A surface that mixes exposed hydrophobic side chains with charges of both signs poses an awkward chemical problem. A binder has to cover the greasy parts without burying a charge that has no partner. Here that surface belongs to a GCN5-related N-acetyltransferase from Desulfuromonadales, and the binder is a helical miniprotein of 90 residues.

Target sequence: MDILDATVADAAEIIELQKLAFLSEALIYDDYAIPPLTQTVDDLLPDFERTTILKAVSGGKIIGSVKGCMKEGICLIGRLMVHPDFRRQGIGARLMGAIEARFDTTQAWELFTGELSLGNMRLYERLGYVVTRTESFDGSSFAVVIMSKARQQ

Starting binder: SAGRRRNWRLILEGARRVFDIALRRLRARGDRRLARRLQRAFSRFKRELLRVIGTGAYSRAADRAFDDFLDVLEEVYKNVDDLLESLRAA

Predicted complex (target, then binder):
């Protein structure tokens, strides 16, 4: 398995993976209209110019992805996903390590995740992230959790 | 610190809510075997966590029980999401 830069040629495959990877989120939150499940290829294309997108490739297929960008001195990490059949094998940790290394001069890495996304929160905790705040949204029965890790060097 | 520290109250609340949702879905499908596995894993985690929840202290036993619960939970996701199966068939 290799972790590589994704390009616009990968956009359709990334959207397909995203639909599979976020179904567990939709099930737990009882919301099949969450942004990862409704985003189109056209919606994703600008991100290739604005963010770094990484892909985990095994057997010629994209089985994971993550993206990151700088905002006001902080690296924002998002859209971490691993194909359901490849979870719990350390691929998420490898993707996080790779995106963190791409932004290794940042003051901190920051992300958010749903409060019921237990696997992701467990992964981030093991990587040294801590919860810094919780935010509630109107019309939602759950909150999002903001997690951050300060760069040690 | 003397090891990894945990916000056990936040973790317990999230785990309980996810357990309730997942258990409901398994029972609706009649999957009694996986439901029992999930119940046992959550019960072990809750038991170990309650020993340390008020202190915030790290507990290797609670930590392992949480990981075991997450492993069973992942199996639940793979087996009860009818939409996932529909997307794979396409």

The binder's first and third helices face a site that includes the target's L27, I28, L116 and L118, along with its charged R88, E115, R122 and E125. Each variant makes one swap in the reference, meaning the best design so far. Every structure and every verdict on binding here is a computational prediction, not a measurement.

## L26->A

Q: Binder L26, in the first helix, has no lasting contact with the target. What does trimming it with L26->A do?

A: The variant scores above the starting design and becomes the reference. A26 makes no lasting contact either, but binder L10, D63 and F66 gain packing against target V145, R122 and L118, respectively. The effect seems indirect, and the contacts don't reveal its cause.

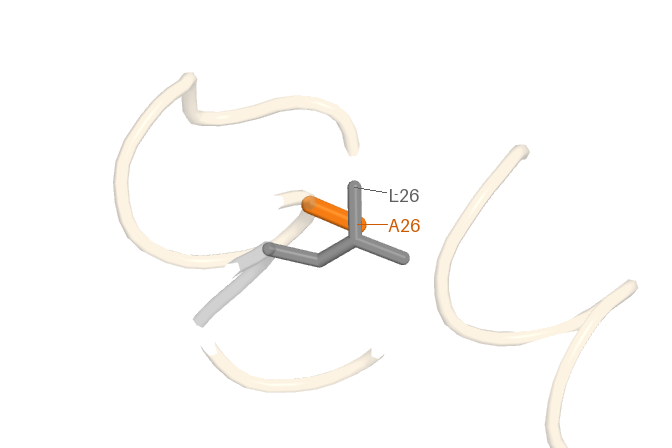
L26->A, with no target residue near enough to draw; close-ups show the old side chain in gray, the new in orange and target residues in blue. Only one of the repeated predictions is pictured each time, with dashes for its possible hydrogen bonds; the text follows the consensus of the predictions, so the two can differ.

## L49->M

Q: Binder L49, in the second helix, also has no regular partner on the target. How does L49->M fare?

A: The modelled interface improves, and M49 is carried forward. It stays out of contact, while the packing gained with A26 disappears. Instead, binder R6 meets target V131, N7 hydrogen-bonds to the backbone of target Y129, and W8 hydrogen-bonds to target E125. Methionine may subtly alter how the helices settle.

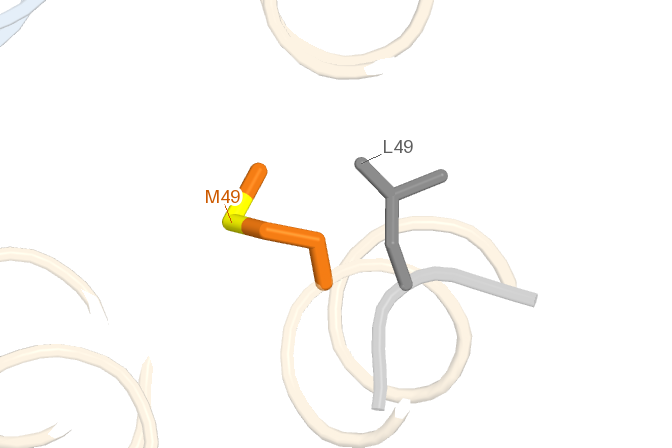
L49->M, with no target residue near enough to draw.

## L70->E

Q: Binder L70, in the third helix, rests against target R88, L118 and G119. What happens when L70->E puts a charge there?

A: This variant scores above the reference and replaces it. E70 still lies against R88 and forms salt bridges with target R88 and R122. Binder E74 also gains a bridge to R88, and R25 a hydrogen bond to the backbone of target L27, though binder L84 leaves target Y32. Pairing with the arginines probably outweighs the lost hydrophobic contact.

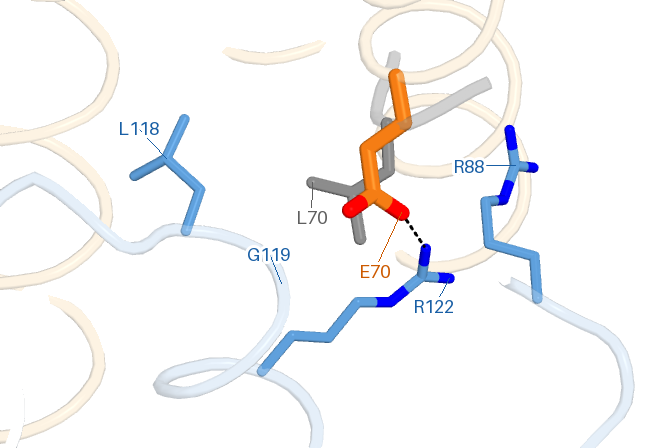
L70->E with target R88, L118, G119 and R122.

## E74->D

Q: One turn along, binder E74 forms a salt bridge with target R88. Does the shorter acid in E74->D matter?

A: The two designs score about level, so E74 stays. Aspartate also reaches R88, suggesting that either length will serve.

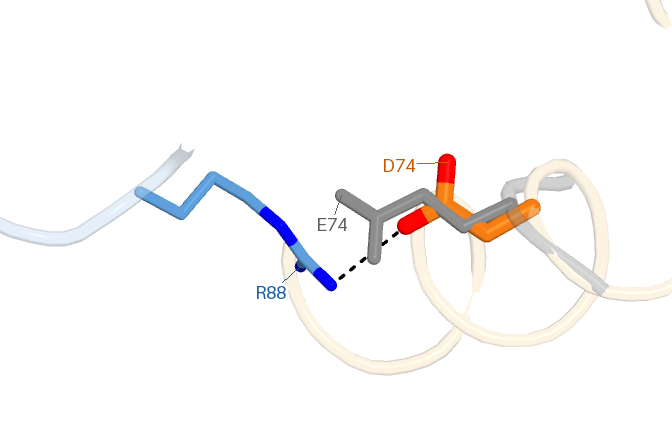
E74->D with target R88.

## I11->Y

Q: Binder I11, in the first helix, nestles against target M121 and E125. What comes of I11->Y?

A: The modelled interface deteriorates sharply, and I11 is kept. Tyrosine contacts target L118 and R122 instead. Its long, rigid side chain probably cannot fit where isoleucine sits.

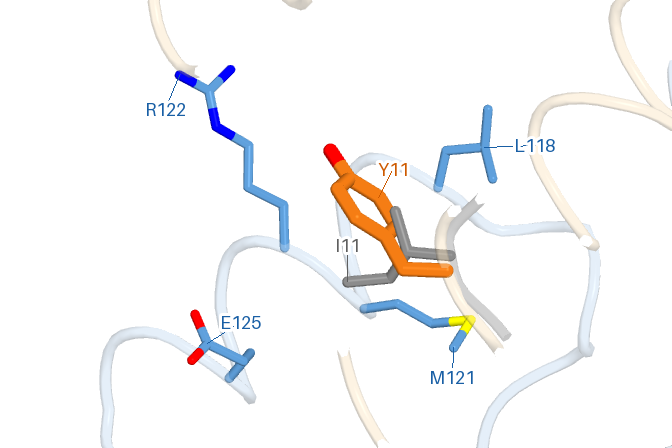
I11->Y with target L118, M121, R122 and E125.

## G3->A

Q: Near the binder's N-terminus, G3 only grazes target V130. What does G3->A change?

A: The score is essentially unchanged, and the reference keeps G3. The added methyl group does settle against V130, but this small peripheral contact appears to count for little.

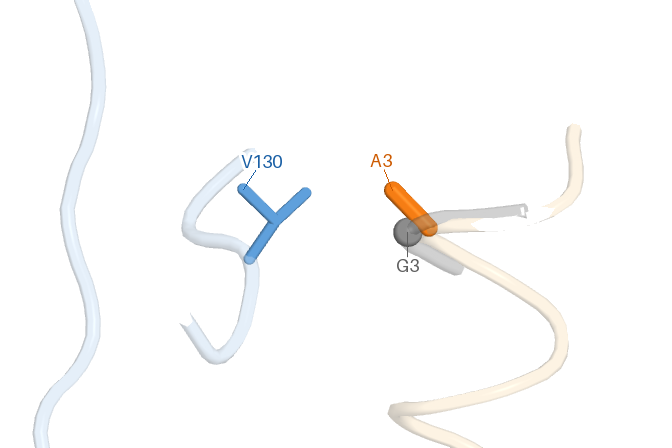
G3->A with target V130.

## I21->L

Q: Binder I21, in the first helix, just brushes target I28. How does its isomer do in I21->L?

A: It comes out about even, so I21 remains. Leucine makes fuller contact with I28, yet that brings no clear predicted benefit.

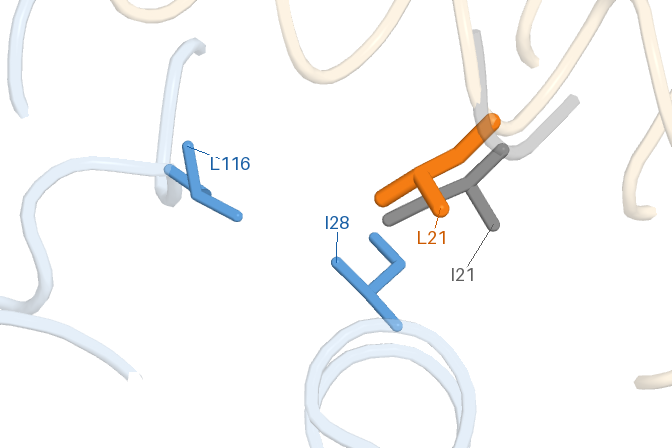
I21->L with target I28 and L116.

## E70->V

Q: Binder E70 lies along target R88 and pairs with both R88 and R122. What follows from E70->V?

A: The variant scores far below the reference, which retains E70. Valine has no lasting target contact. Binder F69 gains target L118, but E74 loses its bridge to R88 and I11 loses target E125. With both leucine and valine trailing glutamate, this position appears to favor a negative charge that can reach the arginines.

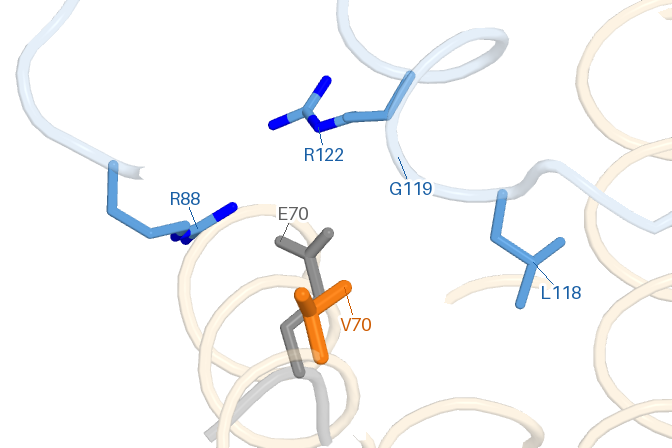
E70->V with target R88, L118, G119 and R122.

## A15->L

Q: Binder A15, in the first helix, sits against target L118. What does the larger hydrophobic side chain of A15->L do?

A: The modelled interface deteriorates badly, and the swap is dropped. The prediction no longer places the binder with confidence, so there are no new contacts to trust. Leucine may need more room than L118 leaves.

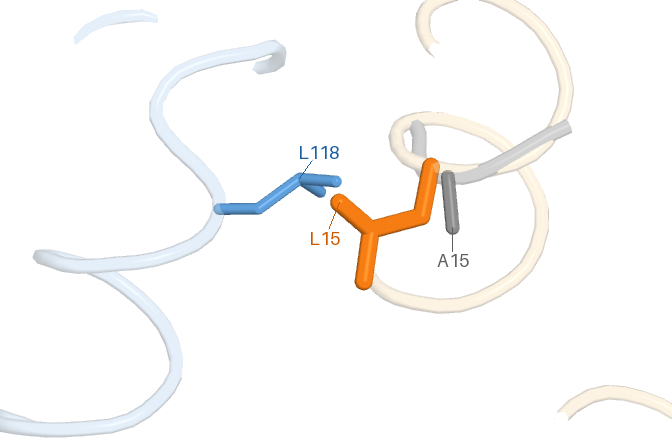
A15->L with target L118, the variant laid onto the earlier design's pose.

## A15->M

Q: Methionine is unbranched and more flexible. How does A15->M fare at the same contact with target L118?

A: It scores far below the reference, and A15 stays. M15 does touch L118, and binder R4 gains a hydrogen bond to the backbone of target E125, but binder I11 loses its contact with E125. Even flexible bulk seems to disturb how this helix sits.

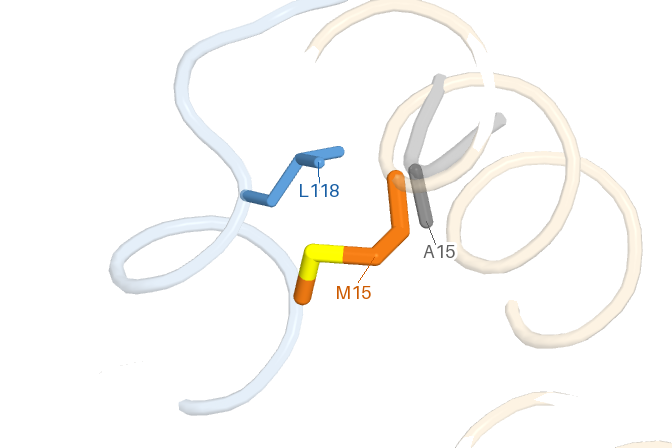
A15->M with target L118.

## D67->M

Q: Binder D67, in the third helix, forms salt bridges with target R88 and R122. What is the effect of D67->M?

A: The modelled interface deteriorates, so D67 is retained. M67 offers only a hydrogen bond from its backbone to R88. Binder E74 also loses its bridge to R88, and binder D63 its backbone hydrogen bond to R122. The aspartate likely helps hold both arginines in a wider polar network.

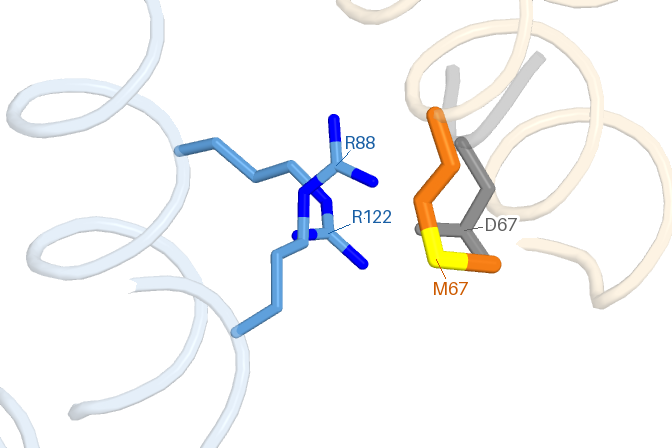
D67->M with target R88 and R122.

## A15->Y

Q: Binder A15 meets target L118 with just a methyl group. What if A15->Y supplies a ring and a hydroxyl?

A: The result is a score far below the reference, which keeps alanine. Tyrosine touches L118 and hydrogen-bonds to its backbone, but the binder shifts on the target. Leucine, methionine and tyrosine differ in shape and polarity, so size is the likeliest shared problem.

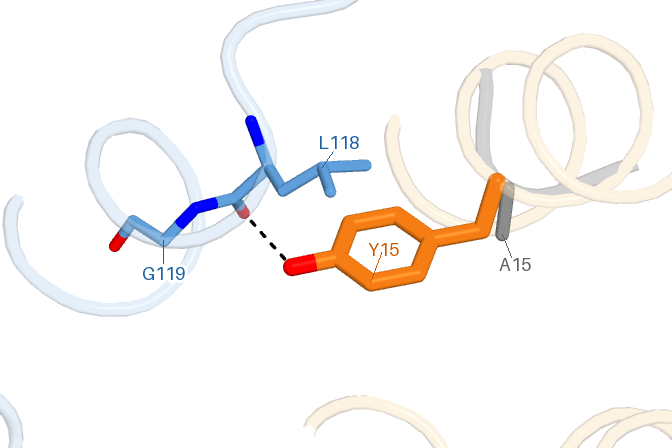
A15->Y with target L118 and G119.

## R17->L

Q: Binder R17, in the first helix, pairs with target E115 and leans on target L116. How does R17->L turn out?

A: The modelled interface deteriorates severely, and R17 stays. No reliable binding arrangement emerges for the variant. Arginine offers a hydrocarbon stem for L116 and a charged tip for E115, and leucine can at best imitate the stem, which may explain the drop.

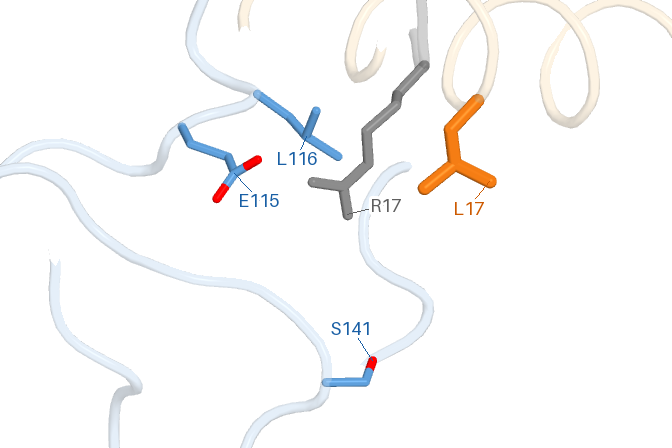
R17->L with target E115, L116 and S141.

## W8->S

Q: Binder W8, in the first helix, both lies against target E125 and hydrogen-bonds to it. What happens with W8->S?

A: This variant scores far below the reference, so tryptophan is kept. Serine still hydrogen-bonds to E125, but the ring's packing is gone. Binder R4 and I11 lose their contacts with E125, and A15 leaves target L118, while I11 and F66 pick up target R122 and G119, respectively. The ring probably helps seat the helix in a way that a hydrogen bond alone cannot.

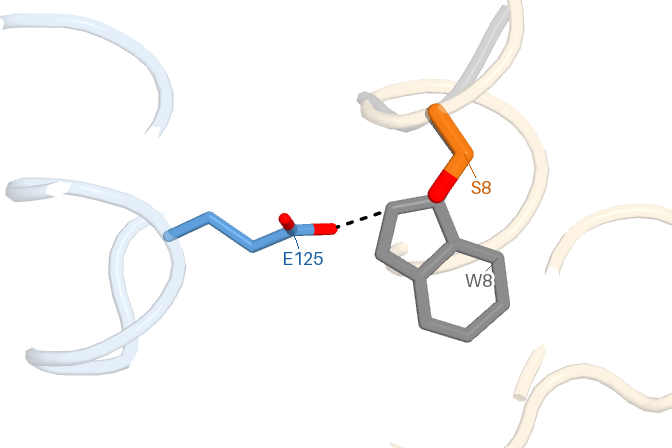
W8->S with target E125.

## L10->Y

Q: Binder L10, in the first helix, touches V131 on a target strand. What does L10->Y bring?

A: The score hardly moves, and L10 remains. Tyrosine keeps V131 and also reaches target T134 and V145. There appears to be room for a ring here, though the wider contact earns no clear advantage.

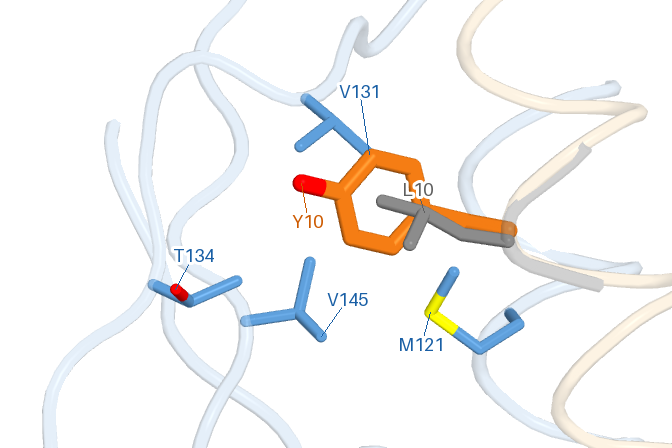
L10->Y with target M121, V131, T134 and V145.

## What this target wants

The best design overall carries L26->A, L49->M and L70->E. It scores far above the start, and its interface is predicted with confidence.

Final binder: SAGRRRNWRLILEGARRVFDIALRRARARGDRRLARRLQRAFSRFKREMLRVIGTGAYSRAADRAFDDFEDVLEEVYKNVDDLLESLRAA

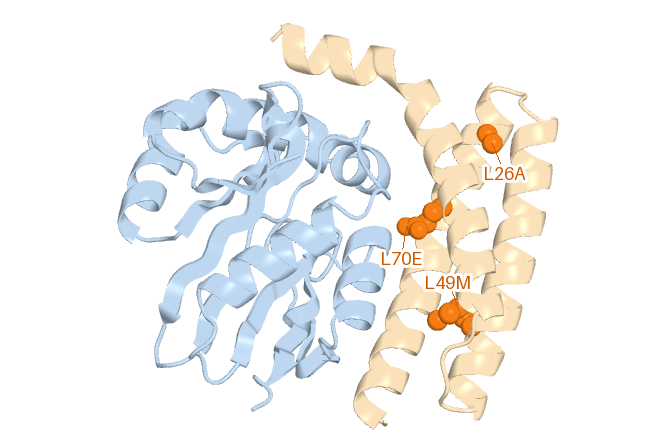
The final complex, with the target in pale blue, the binder in pale orange and side chains that differ from the start as orange spheres.

On the binder's third helix, the predictions favor acids facing target R88 and R122. D67 and E70 pair with both, supported by D63, D71 and either acid at position 74. Farther along, binder Y77, V80, L83 and L84 cover the target's L23, L27, I28 and Y32, though no swap tests them.

On the first helix, the predictions favor a close fit: the W8 ring against target E125, a compact hydrophobic I11 against M121 and E125, a small A15 against L118, and a long, positive R17 spanning L116 and E115. Binder positions 3, 10 and 21 tolerate the alternatives tried, while A26 and M49 appear to help from outside the interface.

The changes they disfavor are extra bulk at binder positions 11 and 15, shrinking W8 to serine, and hydrophobic replacements for the paired charges at 17, 67 and 70.